Recognition of a Chloroflexota SH3 domain-containing protein by a helical minibinder

The starting design is an 85-residue minibinder that rests helices 1, 3 and 4 against the strands and loops of an SH3 domain-containing protein from Chloroflexota. All structures here, and every gain, loss or lack of change, are computed rather than measured.

Target sequence: MTSNNEKPNADDLINVNNTVILTNLPEGQKVKLRDGSVAEVTANPRDGGWIFIKFIESPDDPSLVGTEDMAFAADVVGLVD

Starting design: SLSAREIFIIMMKIYIENIGDEEKAYEKMKEELGLSEKELKRLYEKFKKMVAFKLSKYGEGEPTKEVLRDILTFYEERYKELNNQ

Predicted complex (target, then binder):
Amino acid sequence: MTSNNEKPNADDLINVNNTVILTNLPEGQKVKLRDGSVAEVTANPRDGGWIFIKFIESPDDPSLVGTEDMAFAADVVGLVD
Amino acid sequence: SLSAREIFIIMMKIYIENIGDEEKAYEKMKEELGLSEKELKRLYEKFKKMVAFKLSKYGEGEPTKEVLRDILTFYEERYKELNNQ
Repeated sequence: MTSNNEKPNADDLINVNNTVILTNLPEGQKVKLRDGSVAEVTANPRDGGWIFIKFIESPDDPSLVGTEDMAFAADVVGLVD
Repeated sequence: SLSAREIFIIMMKIYIENIGDEEKAYEKMKEELGLSEKELKRLYEKFKKMVAFKLSKYGEGEPTKEVLRDILTFYEERYKELNNQ
């Protein structure tokens, strides 16, 4: 169980224009959103357009922290950690 | 309480049942989801964008019940796979 496995390769998660590719993001991956929020992927339908997230940081609206949401691909601007 | 995945599934079912009447669909979502008005409005706007994104992949200008049911089935299957423990 210690040789766990399926860390996604950065090349699988970012295209040649440094755009995040949603399709292969694993659950638990942290992402940066366009509004400055940081969120964690809670589910990925793998359609390349949407992910389900939980907010970890949200400077413009701290009440979102700990809540879940849906994020559109255009709103995801980077990977965190 | 309900996860965002569960909220999305409920919204999709209600939307399909009330195709063509978004005001009626929204009122049903308000009754069934138990969310604050602020959170419901925010999630509903994202739900509509997600539906529009999926519809663009079907090449259709307007939603039909069958296309929306295919979308719902896709997400329900993904939800079952994620919860399969």

Target residues are labelled as such; all others are the binder's. On helix 1, Ala4 forms a backbone hydrogen bond to target Glu68, while Arg5 and Phe8 lean on target Phe52. Helix 3 sets Met50 and Phe53 against target Trp50, and its Lys38, Arg42, Lys46 and Lys54 form salt bridges with target aspartates. Helix 4 gathers Phe74, Tyr75 and Arg78 around target Pro45.

1. Met50Gly + Phe74Arg ranks about the same as the starting design, which remains the current lead. Glycine gives up most of methionine's packing on target Trp50 and Met70, and Arg74 leaves target Pro45. Tyr79 comes to touch that proline and hydrogen-bond to target Asp47, which may compensate.

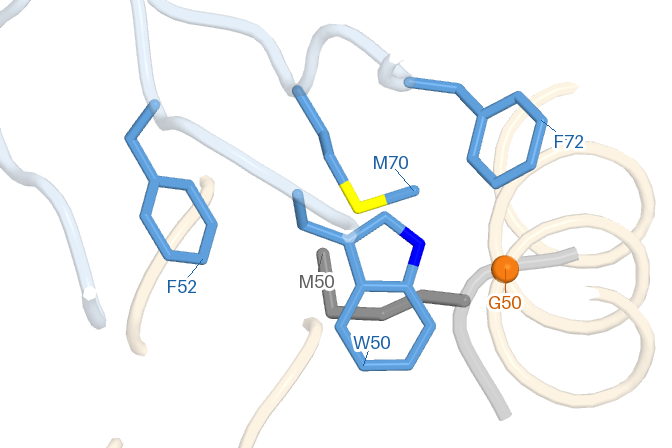
Met50Gly, with the old side chain in gray, the new residue in orange, and target Trp50, Phe52, Met70 and Phe72 in blue. The close-ups each come from a single predicted structure, whose polar contacts are dashed; the discussion ignores those that don't recur across predictions.

2. Ala4Ile + Lys46Tyr is predicted to diminish binding and is dropped. No reliable pose emerges. Tyrosine cannot reproduce the Lys46 salt bridge to target Asp69, and isoleucine may crowd the close approach to target Glu68; either could be responsible.

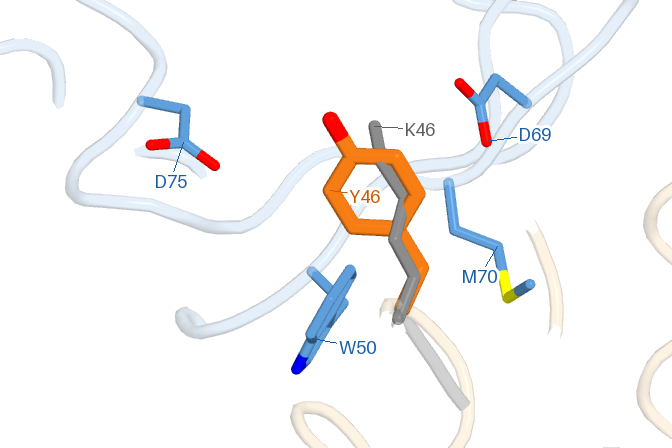
Lys46Tyr, laid onto the earlier pose, beside target Trp50, Asp69 and Met70.

3. With Glu60Ala + Arg78Leu, predicted affinity increases greatly, and the variant becomes the current lead. Leu78 still contacts target Pro45, sacrificing a hydrogen bond to its backbone but removing a positive charge beside target Arg46. Relief of repulsion is plausible, although the loop edit at position 60, which has no lasting target contact, may also contribute.

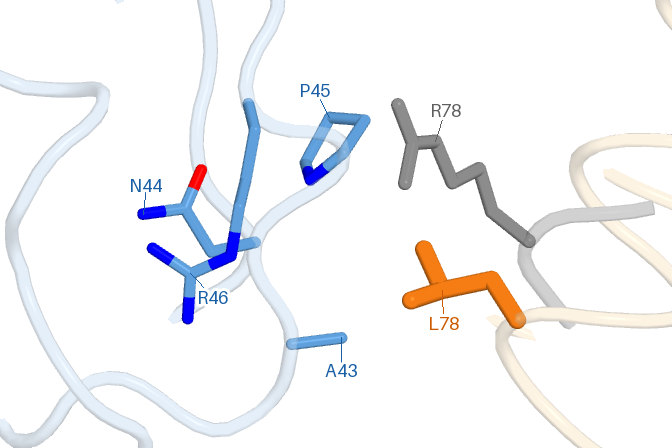
Arg78Leu beside target Ala43, Pro45 and Arg46.

4. Arg5Phe + Leu78Val leaves predicted affinity essentially unchanged and is not kept. Phe5 lies on target Ala43 and Phe52 as arginine does, and valine takes over leucine's contact with target Pro45, so the exchanges appear roughly even.

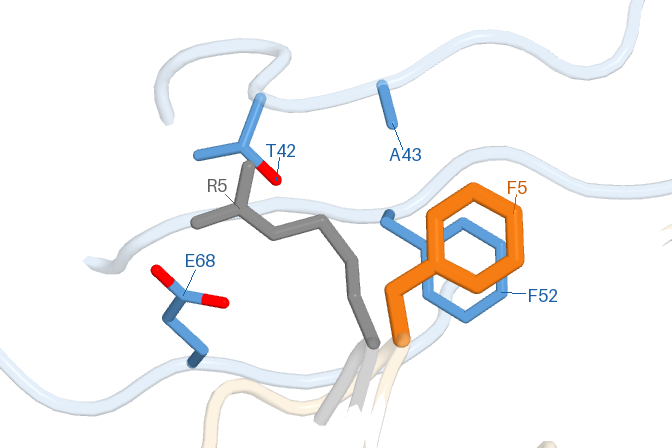
Arg5Phe near target Ala43, Phe52 and Glu68.

5. Arg42Thr ranks far worse and is discarded. Short, neutral threonine cannot form the salt bridge to target Asp69, and the binder's placement becomes uncertain. Because the edit stands alone, this step shows the value of Arg42, probably as a partner for that carboxylate.

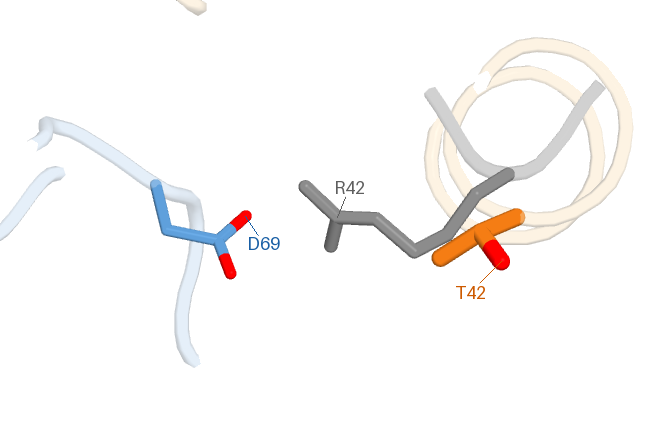
Arg42Thr with target Asp69.

6. Ser3Thr + Phe74Val is predicted to diminish binding sharply, so the current lead stands. Position 3 only grazes target Glu68 with either side chain. Valine scarcely reaches target Pro45, and Leu43 loses target Met70. Aromatic rings stack well on proline, but step 1 tolerates the loss of Phe74, so that explanation is incomplete.

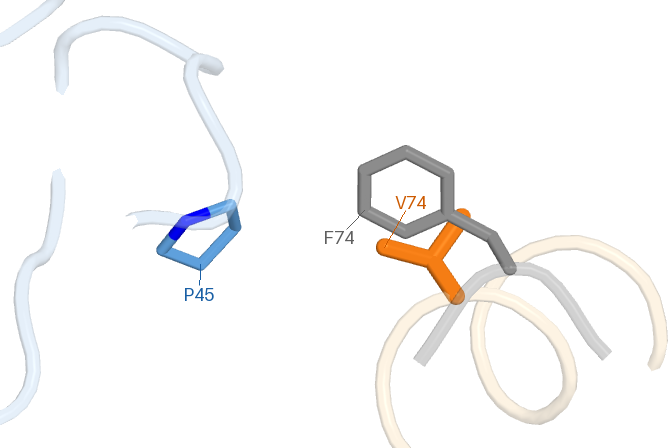
Phe74Val with target Pro45.

7. Predicted affinity decreases with Phe53Tyr, which is set aside. Tyrosine gains hydrogen bonds to the backbone of target Asp47 and Gly49 but loses packing on target Gly48 and Phe72. The new bonds may not repay the cost of stripping water from the hydroxyl and reseating the ring.

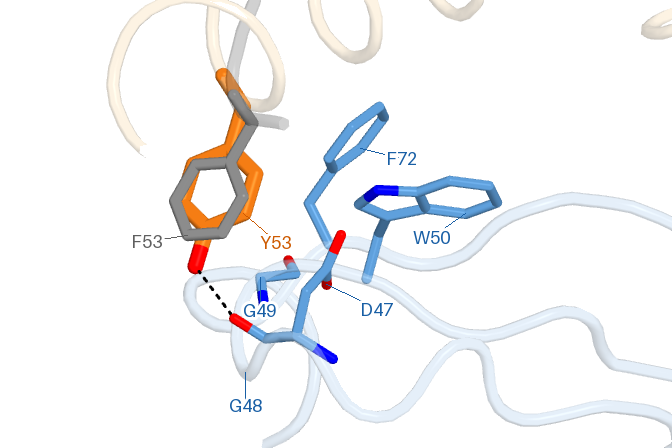
Phe53Tyr among target Asp47, Gly48, Gly49, Trp50 and Phe72.

8. Phe8Met + Leu78Arg ranks worse and is not adopted. Met8 keeps contact with target Phe52, but Arg78 merely brushes target Pro45, and the binder shifts. The result fits a preference for a nonpolar residue at 78, without separating the edits.

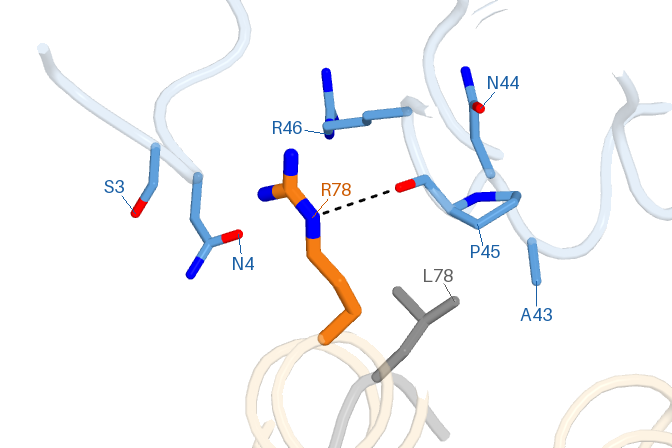
Leu78Arg near target Ala43, Asn44, Pro45 and Arg46.

9. Phe74Met + Leu82His brings a large decrease in predicted affinity and is dropped. Met74 still meets target Pro45, and His82 adds a hydrogen bond to target Glu27, so these contacts do not explain the fall. Elsewhere Leu43 loses target Met70 and Lys46 loses target Trp50, suggesting a looser helix 3.

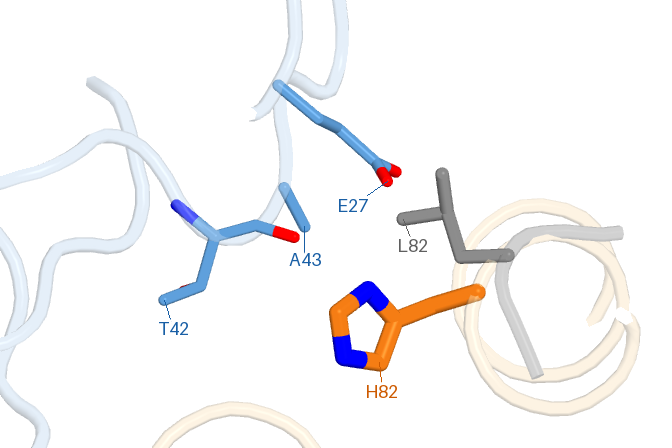
Leu82His near target Glu27, Thr42 and Ala43.

10. Phe53Trp is predicted to boost binding and gives the new current lead. The indole keeps phenylalanine's contacts with the target's Asp47 to Trp50 stretch and Phe72, and adds a hydrogen bond to the backbone of target Asp47. Unlike tyrosine, it gains a polar bond without surrendering packing, which may explain their opposite outcomes.

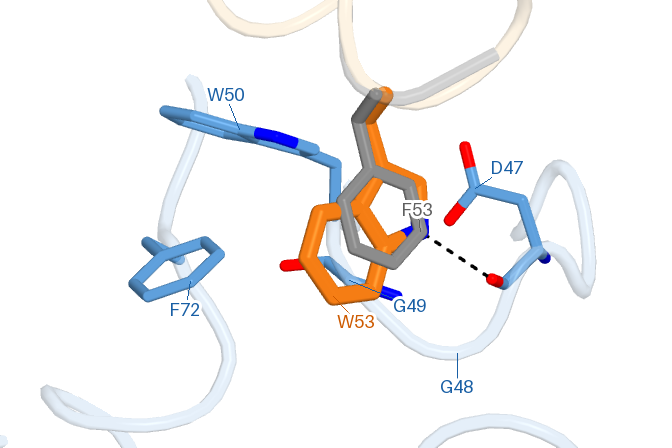
Phe53Trp among target Asp47, Gly48, Gly49, Trp50 and Phe72.

11. Arg5Phe + Leu78Val, now alongside Trp53, ranks better and is carried forward. Phe5 retains target Ala43 and Phe52, while Val78 keeps target Pro45 but not target Ala43. Lys38 gains a salt bridge to target Asp61, and Arg42 reaches target Leu64 and the backbone of target Glu68, although Trp53 loses its hydrogen bond. The contrast with step 4 suggests that these edits depend on their background.

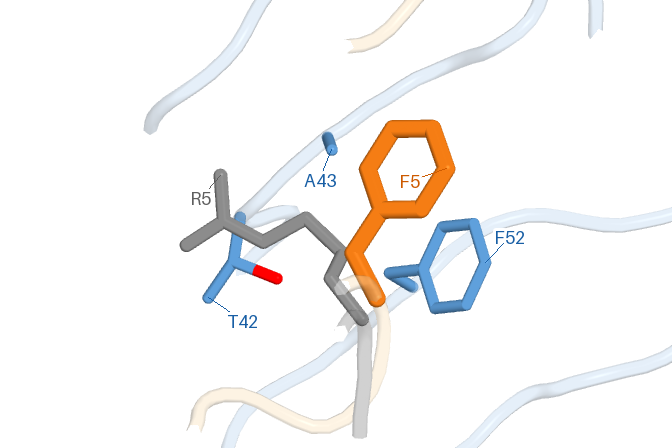
Arg5Phe beside target Thr42, Ala43 and Phe52.

12. With Met50Phe + Trp53Phe, predicted affinity decreases steeply, and the current lead is retained. Phe50 touches target Trp50 but lacks methionine's reach to target Phe52 and Met70, and Phe53 disengages. Since Phe53 packs well in earlier designs, the rigid ring at 50 may be displacing it.

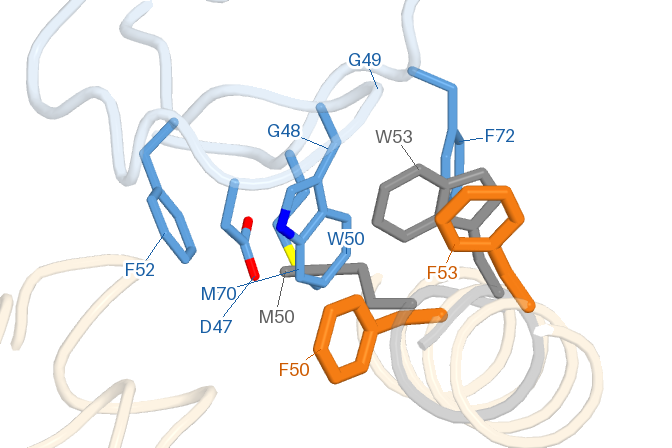
Met50Phe + Trp53Phe with target Asp47, Trp50, Phe52, Met70 and Phe72.

13. Met50Arg + Phe74Leu ranks far worse and is discarded. The complex has no dependable pose. Arginine would bring a charge into the nonpolar patch of target Trp50, Phe52 and Met70, a likely cost, while leucine removes the aromatic face from target Pro45.

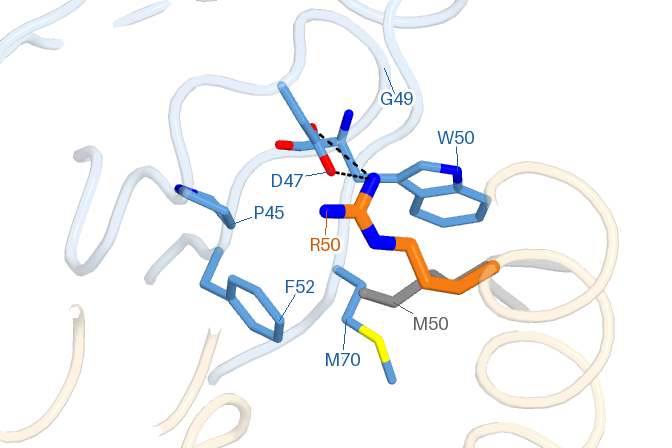
Met50Arg with target Trp50, Phe52 and Met70.

14. Ala4Tyr + Lys46Glu is predicted to diminish binding greatly and is not kept. How this variant sits is uncertain. Glutamate would turn the attraction to target Asp69 into repulsion, and tyrosine may not fit where alanine does. As in step 2, these effects cannot be separated.

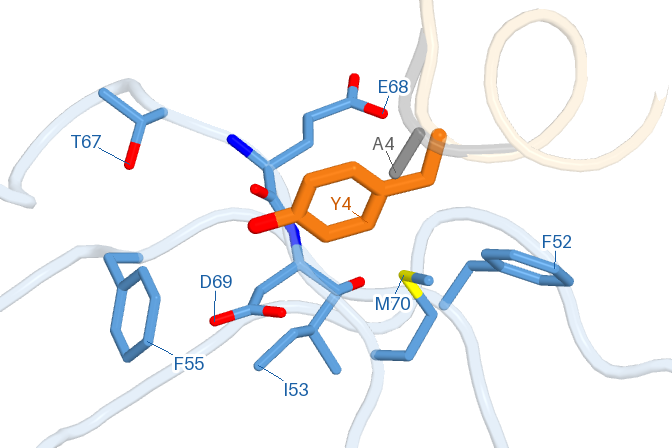
Ala4Tyr, laid onto the earlier pose, near target Phe52, Glu68 and Asp69.

15. For Phe8Asn + Phe74Asp, predicted affinity decreases markedly, and the current lead holds. Asn8 leaves target Phe52, Asp74 leaves target Pro45 and Asp47, and the binder moves. Small polar groups probably cannot replace the lost rings, and Asp74 may also repel target Asp47.

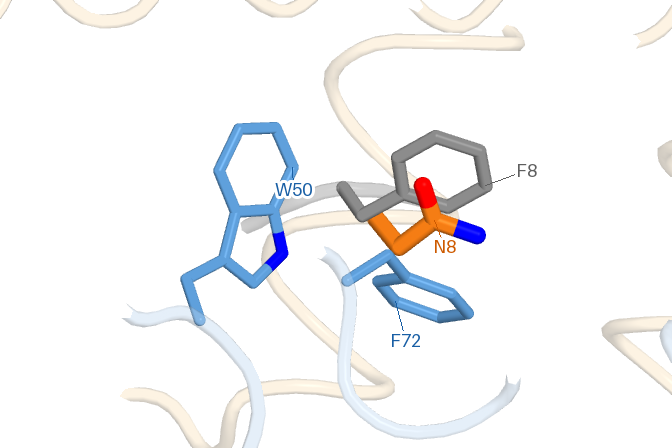
Phe8Asn, with the old binder laid onto the new pose, near target Trp50 and Phe72.

16. Phe8Met + Tyr75Leu ranks far worse and is dropped. Met8 keeps target Phe52 and adds target Met70, but Leu75 loses tyrosine's packing on target Pro45 and hydrogen bond to target Asp47. Those losses suggest a role for Tyr75, although Met8 also appears in the unfavorable step 8.

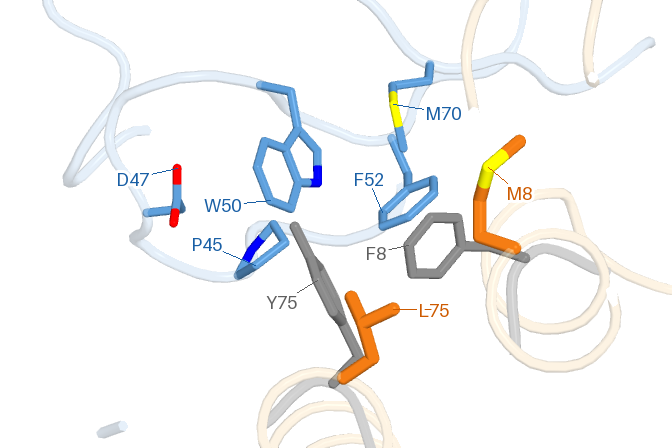
Phe8Met + Tyr75Leu with target Pro45, Asp47, Trp50, Phe52 and Met70.

The best design is that of step 11. It carries Arg5Phe + Phe53Trp + Glu60Ala + Arg78Val, ranks far better than the start, and has a confidently predicted interface.

Final design: SLSAFEIFIIMMKIYIENIGDEEKAYEKMKEELGLSEKELKRLYEKFKKMVAWKLSKYGAGEPTKEVLRDILTFYEEVYKELNNQ

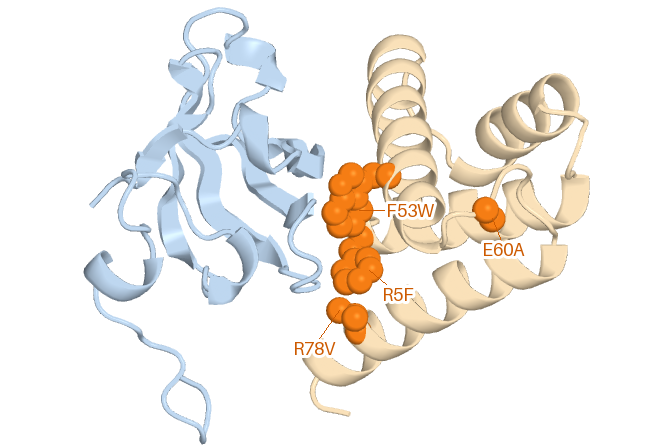
The final complex, with the target in pale blue, the binder in pale orange and the side chains that differ from the start as orange spheres.

Against this target, the predictions favor a nonpolar center flanked by long, positive side chains. Arg42 and Lys46 pair with target Asp69, with the evidence clearest for Arg42, while Lys38 meets target Asp61 and Lys54 meets target Asp47. At the center, flexible Met50 spans target Trp50, Phe52 and Met70, and position 53 prefers tryptophan to phenylalanine, and phenylalanine to tyrosine.

Paired edits give less certain support to a small Ala4 beside target Glu68, aromatic Phe5 and Phe8 on target Phe52, and Phe74, Tyr75 and an aliphatic residue at 78 around target Pro45. The predictions disfavor removing the positive partners of target Asp69, and designs with bulk at 4, phenylalanine or arginine at 50, or arginine at 78. They also caution against trading packing for hydrogen bonds.